# Reviewing side-chain swaps in a minibinder for a Mycena EthD domain-containing protein

Target, an EthD domain-containing protein from Mycena: MPVRFLCFLTRLPTISFQTFDQLWSEHAKLVHTHLTAVRNGTVKYTQFHVDPKLCDELNSITGRSVMEYDGIAEWEAETLQEIMDCLRSRECLEHLRPDDAKFLYAERTQSMIGRDQISPLAR

Starting design, an 87-residue helical minibinder: SNPKLEVLTTRIKSMYEKAKESNVENPQALLNDLLLYFESFLVVLEKAADADDDDAEENEAMAKEATAMVKEGTAILLEKIKEKAAQ

Computed backbone of the complex, before any changes:
């Protein structure tokens, strides 16, 4: 099973969620344009965008609190090394870091790493 | 001036100011991010110099400022990491 690296993102305190969501959406274009590992399929990049209306609805139904993060950046590859090589690349340093500096509270980022488990086939 | 360098300088300054606060929750993480964004700054600066950027004097001024902040911020954060390790 592939390795999945999840980065839980927090916006800069000076911007709204709407501004974060818009800038982060545009950021994905840079990932797909500039990162060789993403372009050749070695690393898959996906963005999980928090939906505040769904968060409110879920809270209303369950009474449970929602997470404080504004989104989840998801990186998937066969190995952790492939993900790290991509994130440490000069391409990433040149194109992604300057762009995420506009919206990302980087020092509050938290991470999880693991693998998906496909449910056993029942029939 | 180079807009990538301006944004990176602003974020480096923000992290530097945070490093000087009395209560840095995770000084190792802050140091790692400070150095990451400085590394990005240096790559962007190199590319700007190669492209014969019209704002070379302004970019050099930003580089001096960013370097000074990173040098001082690193020293501060290394001391705080050392203090936490001694507890």
């Amino acid at each position: 099973m592939p390795v999945r690296f999840l980065c839980f993102l927090t916006r800069l305190p000076t911007i709204s969620f709407q501004t974060f969501d818009q800038l982060w959406s545009e950021h994905a274009k840079l990932v797909h344009t500039h990162l060789t590992a993403v372009r050749n399929g070695t690393v898959k990049y996906t963005q999980f965008h928090v939906d505040p209306k769904l968060c409110d609805e879920l809270n209303s139904i369950t009474g449970r609190s929602v997470m404080e993060y504004d989104g989840i950046a998801e990186w998937e590859a066969e190995t952790l090394q492939e993900i790290m090589d991509c994130l440490r690349s000069r391409e990433c340093l040149e194109h992604l870091r300057p762009d995420d500096a506009k919206f990302l509270y980087a020092e509050r980022t938290q991470s999880m790493i693991g693998r998906d488990q496909i449910s056993p086939l029942a029939r | 001036s180079n807009p990538k360098l301006e944004v990176l300088t602003t974020r480096i300054k923000s992290m530097y100011e945070k490093a000087k606060e009395s209560n840095v929750e995770n000084p190792q993480a802050l140091l790692n991010d400070l150095l990451l964004y400085f590394e990005s700054f240096l790559v962007v600066l190199e590319k700007a110099a190669d492209a014969d950027d019209d704002d070379a004097e302004e970019n050099e001024a930003m580089a001096k400022e960013a370097t000074a902040m990173v040098k001082e911020g690193t020293a501060i954060l290394l001391e705080k990491i050392k203090e936490k390790a001694a507890q």

The site was a largely helical stretch of the target from Arg90 to Glu107, together with loop residue Leu12. It mixed charged side chains (Arg90, Glu94, Arg97, Asp100, Glu107) with nonpolar ones (Leu93, Pro98, Ala101, Ala106). The binder met it with its first two helices. Helix 1 ran from the target's Glu94 and Pro98 toward Tyr105, while helix 2 ran the opposite way, from Glu107 to Arg90.

Every structure and binding outcome here was computed, and none was measured. Each trial swapped binder residues in the best design so far, called the current lead, and was compared with it.

## 1. Val43→Ile

Binding after Val43→Ile was predicted to be weaker. On helix 2, isoleucine touched the same target residues as valine: Arg90, Leu93 and Glu94. The binder's Leu36 gained contact with Leu93, but its Lys4 lost a hydrogen bond to the target's Glu94 backbone. The extra carbon may have nudged an already snug fit out of alignment. Val43 stayed.

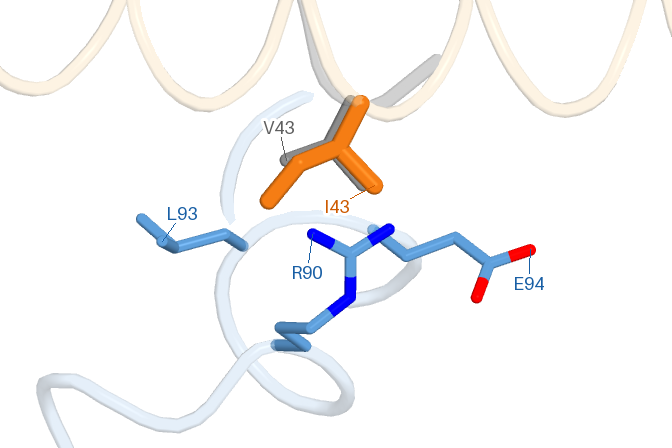
Val43→Ile beside target Arg90, Leu93 and Glu94, with the old side chain gray, the new one orange and target residues blue. In every panel, a dashed line is a polar contact in that particular model; the discussion ignores those that don't recur across predictions.

## 2. Asp50→Glu

With Asp50→Glu, the binder appeared in the model to bind about as tightly as before. Neither acid made lasting contact with the target from this helix 2 position, so the longer reach apparently had nothing to act on. The swap was not kept.

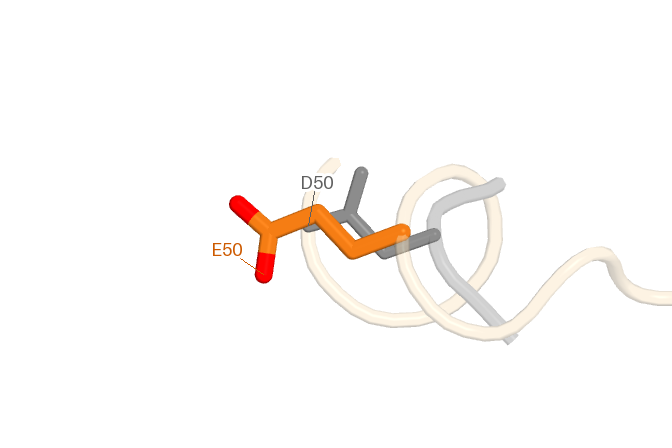
Asp50→Glu, with no target residue near enough to draw.

## 3. Thr74→Ala

The computed effect of Thr74→Ala was binding comparable to the current lead's. The position lay on helix 3, and neither residue engaged the target steadily, which probably explains why losing a hydroxyl and a methyl mattered little. Thr74 remained.

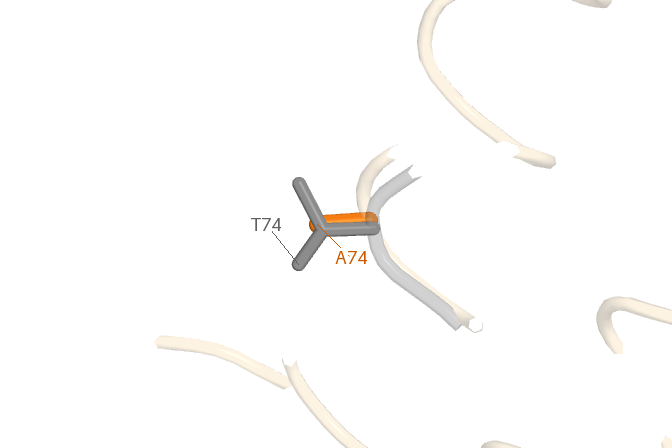
Thr74→Ala, with no target residue within drawing range.

## 4. Lys4→Glu, Leu8→Phe and Glu46→Leu

The predicted grip of the Lys4→Glu, Leu8→Phe and Glu46→Leu variant was far looser, and no reliable bound arrangement emerged. In the current lead, Lys4 had hydrogen-bonded to the target's Glu94 backbone, Lys4 and Leu8 had rested against Pro98, and Glu46 had formed a salt bridge with Arg90. The swaps put a negative charge near Glu94, added bulk at Pro98 and removed Arg90's partner. Any of these could have hurt, and all were dropped.

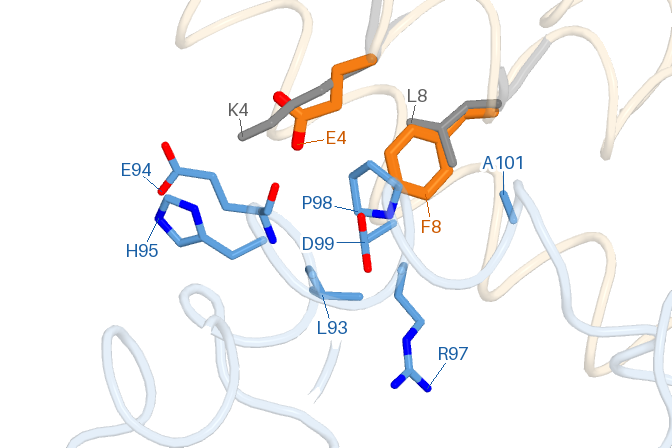
Lys4→Glu and Leu8→Phe overlaid on the earlier design's pose, near target Glu94, His95, Arg97 and Pro98.

## 5. Arg11→Tyr and Asp52→Gly

When it came to Arg11→Tyr and Asp52→Gly, predicted binding got better. On helix 1, Arg11 had touched the target's Leu12 and Ala101 and formed a salt bridge with Glu107. Tyrosine gave up that bridge, lay against Asp100 and Ala101, and hydrogen-bonded to the backbone of Leu104 and Ala106. Nearby, the binder's Lys18 gained contact with Glu107, and its Tyr37 traded packing at Ala101 for Asp100.

A rigid ring tipped with a hydroxyl plausibly suited this mix of small side chains and accessible backbone. Loop position 52 held no steady target contact either way, making tyrosine the likelier cause, though it was not tested alone. Both swaps entered the current lead.

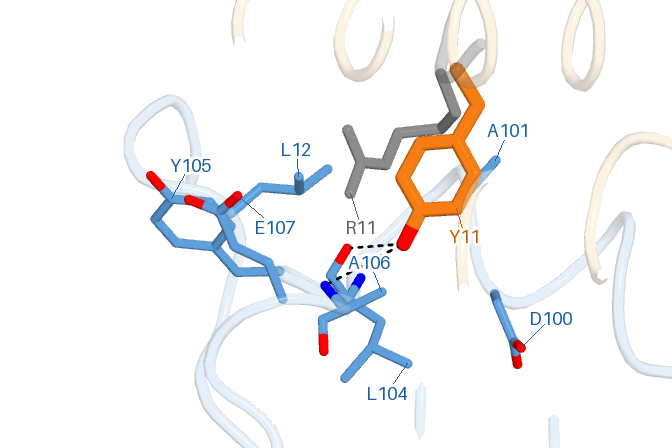
Arg11→Tyr among target Leu12, Asp100, Ala101, Leu104, Ala106 and Glu107.

## 6. Leu8→Met and Glu46→Gln

Binding after Leu8→Met and Glu46→Gln was computed to be much weaker, with no dependable placement on the target. Methionine replaced the branched leucine at the target's Pro98 with a more flexible chain, and glutamine kept glutamate's shape without the charge that paired with Arg90. These modest changes suggested that at least one position was demanding. Neither was adopted.

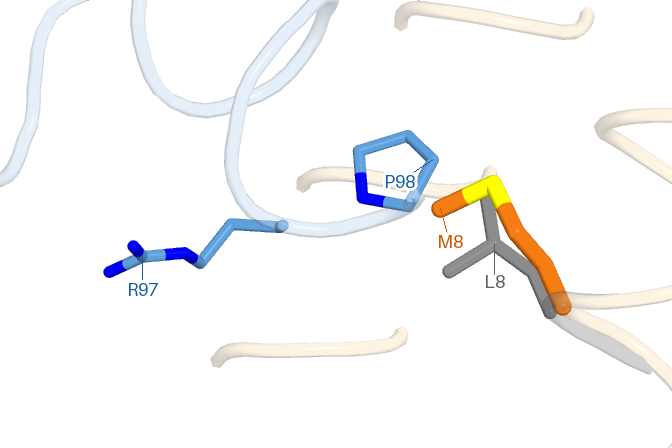
Leu8→Met superimposed on the earlier design's pose, beside target Arg97 and Pro98.

## 7. Met15→Pro, Glu39→Asp and Glu46→Ala

With Met15→Pro, Glu39→Asp and Glu46→Ala, the binder was predicted to bind far less tightly, and its position became uncertain. Met15 had only grazed the target's Ala106, but proline lacks a backbone NH and could have distorted helix 1. Aspartate shortened the side chain that lay against Leu93, and alanine could not form the Arg90 salt bridge. The causes could not be separated, and the current lead stood.

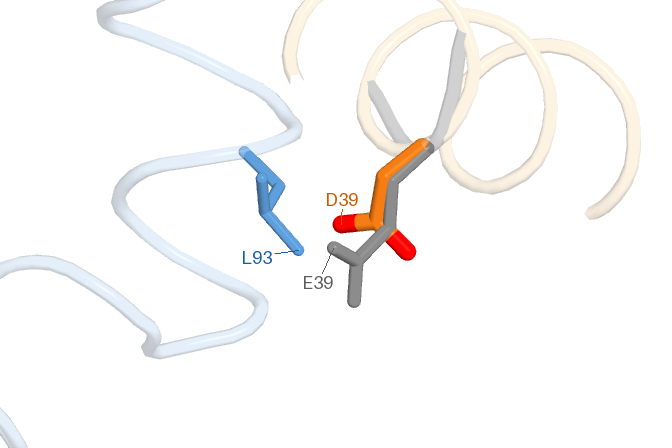
Glu39→Asp laid onto the earlier design's pose, next to target Leu93.

## 8. Lys47→Ala

The modelled effect of Lys47→Ala was improved binding. Lysine on helix 2 had touched the target's Glu94 without forming a salt bridge, and alanine kept that contact. On helix 1, Lys4 gained a hydrogen bond to the target's His95, and Val7 met Pro98. Trimming a long, flexible side chain may have let the binder settle closer, with alanine's preference for helices perhaps helping. Ala47 was carried forward.

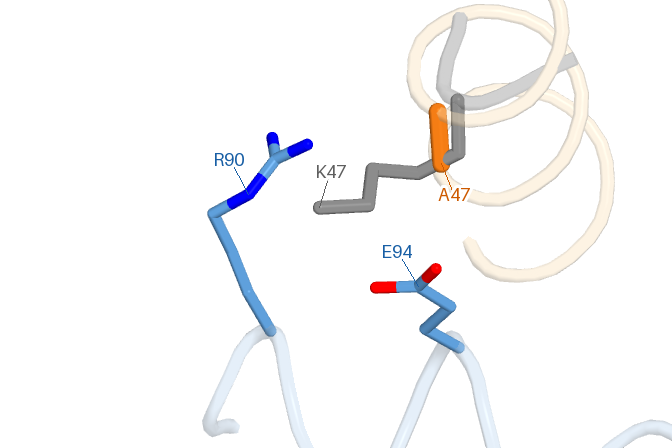
Lys47→Ala beside target Arg90 and Glu94.

## 9. Leu30→Ala, Asp33→Thr and Leu36→Ala

The Leu30→Ala, Asp33→Thr and Leu36→Ala variant had a predicted grip about as tight as before. Along helix 2, position 30 merely brushed the target's Glu107 in both designs. Thr33 touched Ala106 and Glu107, shedding both aspartate's like-charge encounter with Glu107 and its hydrogen bond to that residue's backbone. Ala36 replaced leucine's packing against Arg97 with a backbone hydrogen bond.

Helix 1 traded contacts too, with Val7 moving from the target's Pro98 to Lys102 and Tyr11 from Asp100 to Leu12. Gains and losses may have cancelled, and none of the swaps was kept.

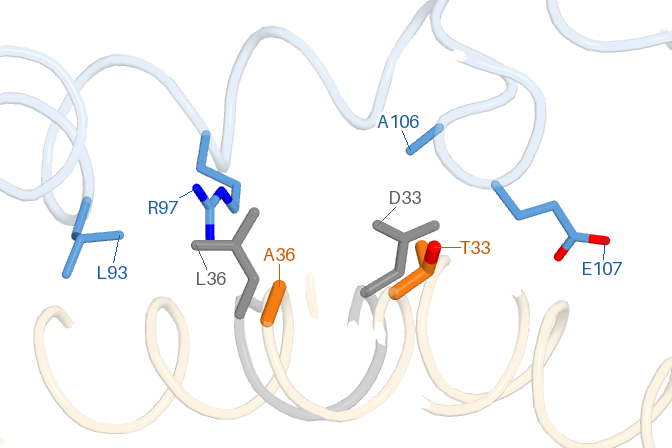
Asp33→Thr and Leu36→Ala with target Leu93, Arg97, Ala106 and Glu107.

## 10. Val7→Trp, Ser40→Ile and Val43→Glu

As for Val7→Trp, Ser40→Ile and Val43→Glu, predicted binding got far worse, and no convincing complex formed. Tryptophan brought a large ring to valine's place at the target's Pro98. Ser40 had fitted against Leu93 and Arg97 and hydrogen-bonded to the Leu93 backbone, which an isoleucine side chain cannot do. Glu43 placed an acid beside Leu93 and Glu94. Crowding and repulsion were both plausible, and the variant was discarded.

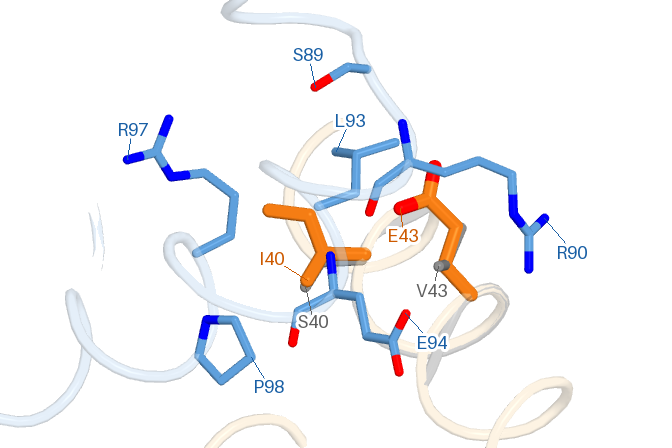
Ser40→Ile and Val43→Glu overlaid on the earlier design's pose, facing target Arg90, Leu93, Glu94 and Arg97.

## 11. Leu8→Phe

Binding after Leu8→Phe alone was predicted to be much weaker. The ring kept leucine's contact with the target's Pro98 and also reached Arg97. However, the binder's Lys4 lost its hydrogen bonds to the Glu94 backbone and His95, and Val7 left Pro98. Phenylalanine seemed to prop this end of helix 1 away from the target, which could also have contributed in trial 4. Leu8 stayed.

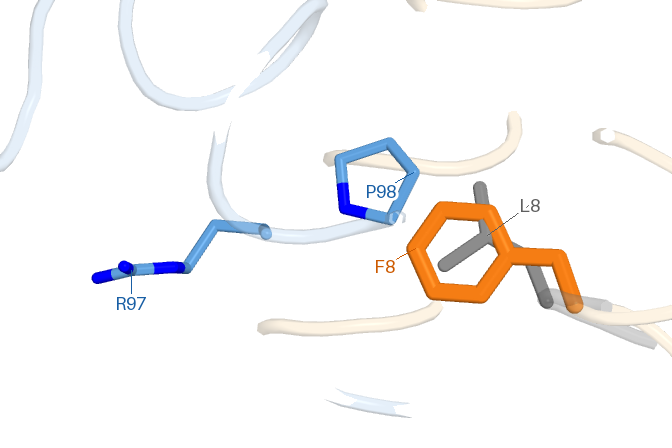
Leu8→Phe beside target Arg97 and Pro98.

## 12. Ala29→Val, Asp33→Asn and Leu78→Lys

With Ala29→Val, Asp33→Asn and Leu78→Lys, the modelled binder appeared to hold the target more tightly. On helix 2, valine reached the target's Glu107, which alanine had not steadily touched. Asn33 stayed against Ala106 and removed the negative charge near Glu107, although the hydrogen bond to its backbone went too. Position 78, on helix 3, remained clear of the interface.

Added packing and reduced repulsion were both reasonable explanations, but neither was isolated, and removing the same charge in trial 9 had brought no net gain. All three swaps joined the current lead.

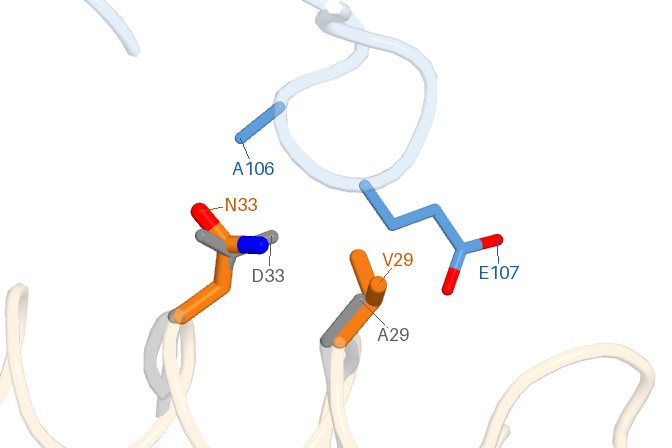
Asp33→Asn and Ala29→Val beside target Ala106 and Glu107.

## 13. Glu39→Ile and Val43→Leu

The predicted effect of Glu39→Ile and Val43→Leu was reduced binding. Ile39 only skimmed the target's Leu93, where glutamate had rested, and Leu43 kept Arg90 and Leu93 but lost Glu94. The binder's Ser40 and Val7 lost packing, and Lys4 lost its hydrogen bond to the Glu94 backbone, as in trial 1. New contacts from Tyr11 to the target's Ala106 and Lys18 to Tyr105 evidently did not compensate. Enlarging position 43 may again have disturbed the fit, though Ile39 could share the blame. Both were dropped.

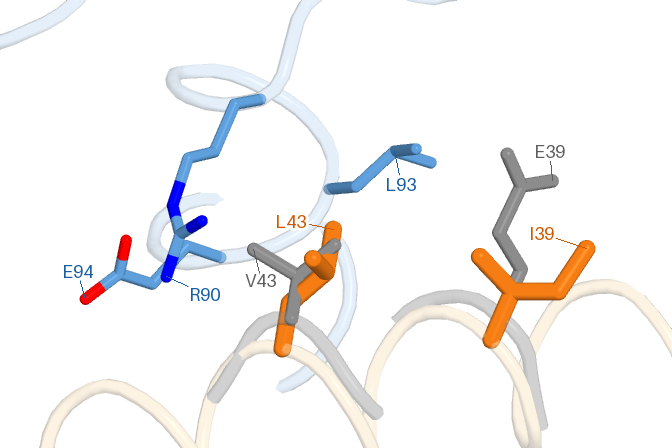
Val43→Leu and Glu39→Ile with target Arg90, Leu93 and Glu94.

## 14. Glu39→Gln

The Glu39→Gln variant's computed grip was about the same as before. Glutamine lay against the target's Leu93 just as glutamate had, suggesting that the side chain's shape mattered more here than its charge. The current lead retained Glu39.

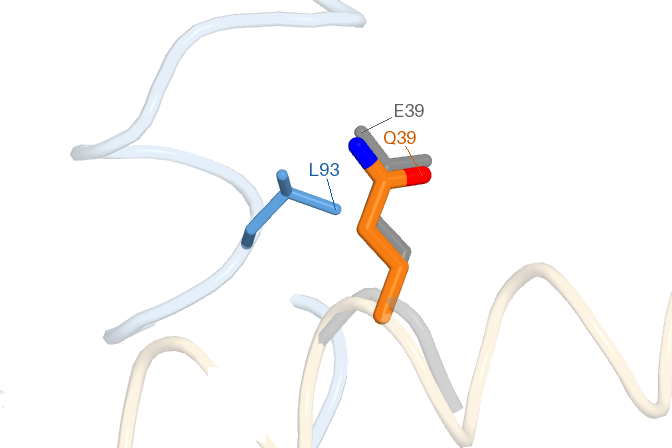
Glu39→Gln next to target Leu93.

## 15. Val29→Tyr and Glu39→Phe

When it came to Val29→Tyr and Glu39→Phe, predicted binding got worse. Tyr29 kept contact with the target's Glu107 and added a hydrogen bond to the Thr109 backbone, while the binder's Lys18 gained contact with Tyr105. Phe39, however, no longer held Leu93. That loss may have outweighed the gains, though a cost from Tyr29 could not be excluded. Neither swap was kept.

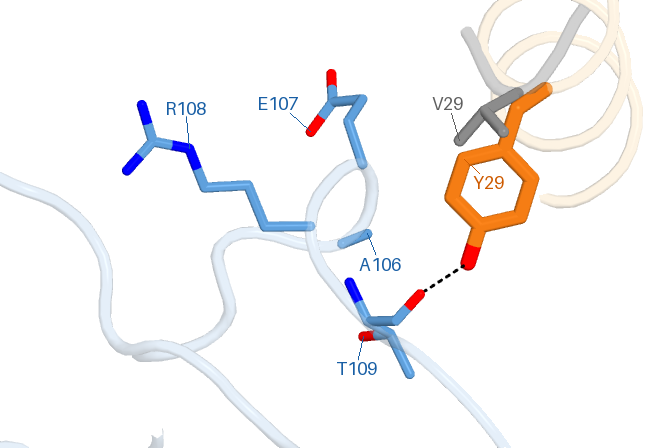
Val29→Tyr beside target Ala106, Glu107, Arg108 and Thr109.

## 16. Leu8→Val, Tyr11→His and Ser40→Gln

Binding after Leu8→Val, Tyr11→His and Ser40→Gln was predicted to be far weaker, with no trustworthy bound structure. Valine shortened the side chain facing the target's Pro98, histidine lacked tyrosine's reach toward the Leu104 backbone, and glutamine needed more room than serine beside Leu93 and Arg97. Each might have contributed, and the current lead was unchanged.

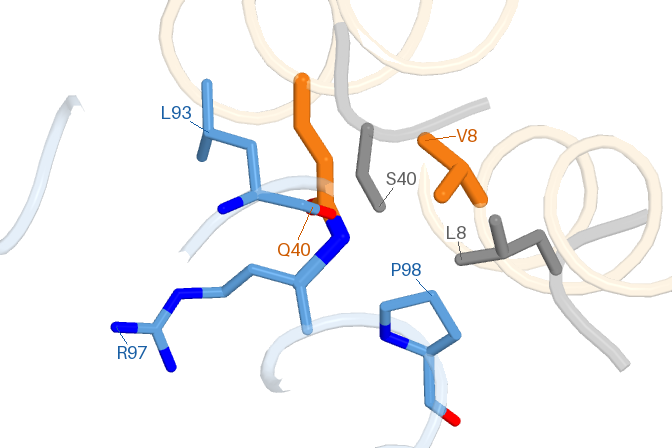
Ser40→Gln and Leu8→Val with target Leu93, Arg97 and Pro98.

## 17. Lys4→Val, Val7→Met and Ser40→Asn

With Lys4→Val, Val7→Met and Ser40→Asn, the binder was expected to bind far less tightly, and the model could not place it reliably. Valine could not supply lysine's hydrogen bonds to the target's Glu94 and His95. Methionine lengthened the side chain against Pro98 and Ala101, and asparagine, though polar, may have been too large for serine's place at Leu93. No single cause could be assigned, and the swaps were dropped.

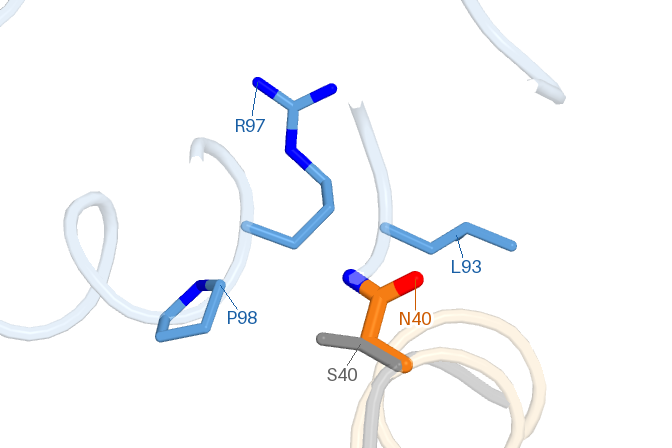
Ser40→Asn superimposed on the earlier design's pose, near target Leu93, Arg97 and Pro98.

## The resulting design

The best design overall came from trial 12: SNPKLEVLTTYIKSMYEKAKESNVENPQVLLNNLLLYFESFLVVLEAAADAGDDDAEENEAMAKEATAMVKEGTAILKEKIKEKAAQ

It carried Arg11→Tyr, Ala29→Val, Asp33→Asn, Lys47→Ala, Asp52→Gly and Leu78→Lys. Its predicted binding was far better than the starting design's, and its interface was modelled with confidence.

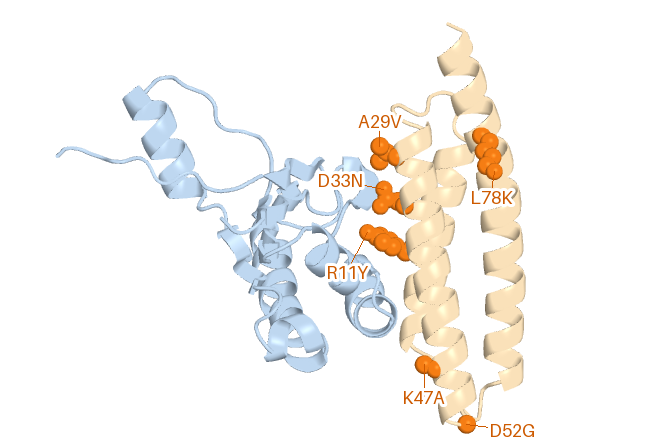
The whole final complex, with the target pale blue, the binder pale orange and side chains that differ from the start as orange spheres.

## What this target wants from a binder

On helix 1, the predictions favored Lys4 for hydrogen bonding to the target's Glu94 and His95, and moderately sized aliphatic residues, Val7 and Leu8, against Pro98. They also favored the design in which Tyr11 reached the Leu104 backbone. In the final model, the binder's Lys18 formed a salt bridge with Glu107.

On helix 2, they favored compact side chains facing the target's Arg90, Leu93 and Glu94: Ser40, Val43 and Ala47. The binder's Glu46 paired with Arg90, Tyr37 hydrogen-bonded to Asp100, and Leu36 and Val44 rested against Arg97 and Glu94, respectively. Glutamate or glutamine served at position 39, and uncharged Val29 and Asn33 together suited the region around the target's Ala106 and Glu107.

The clearest predicted liabilities were phenylalanine at position 8 and isoleucine at 43, each tested alone. Every variant that replaced Lys4, Val7, Ser40 or Glu46 also fared far worse in the predictions, but always alongside other swaps, so the case for preserving each was less direct. Across the site, the predictions favored a close fit that kept existing hydrogen bonds over extra hydrophobic bulk.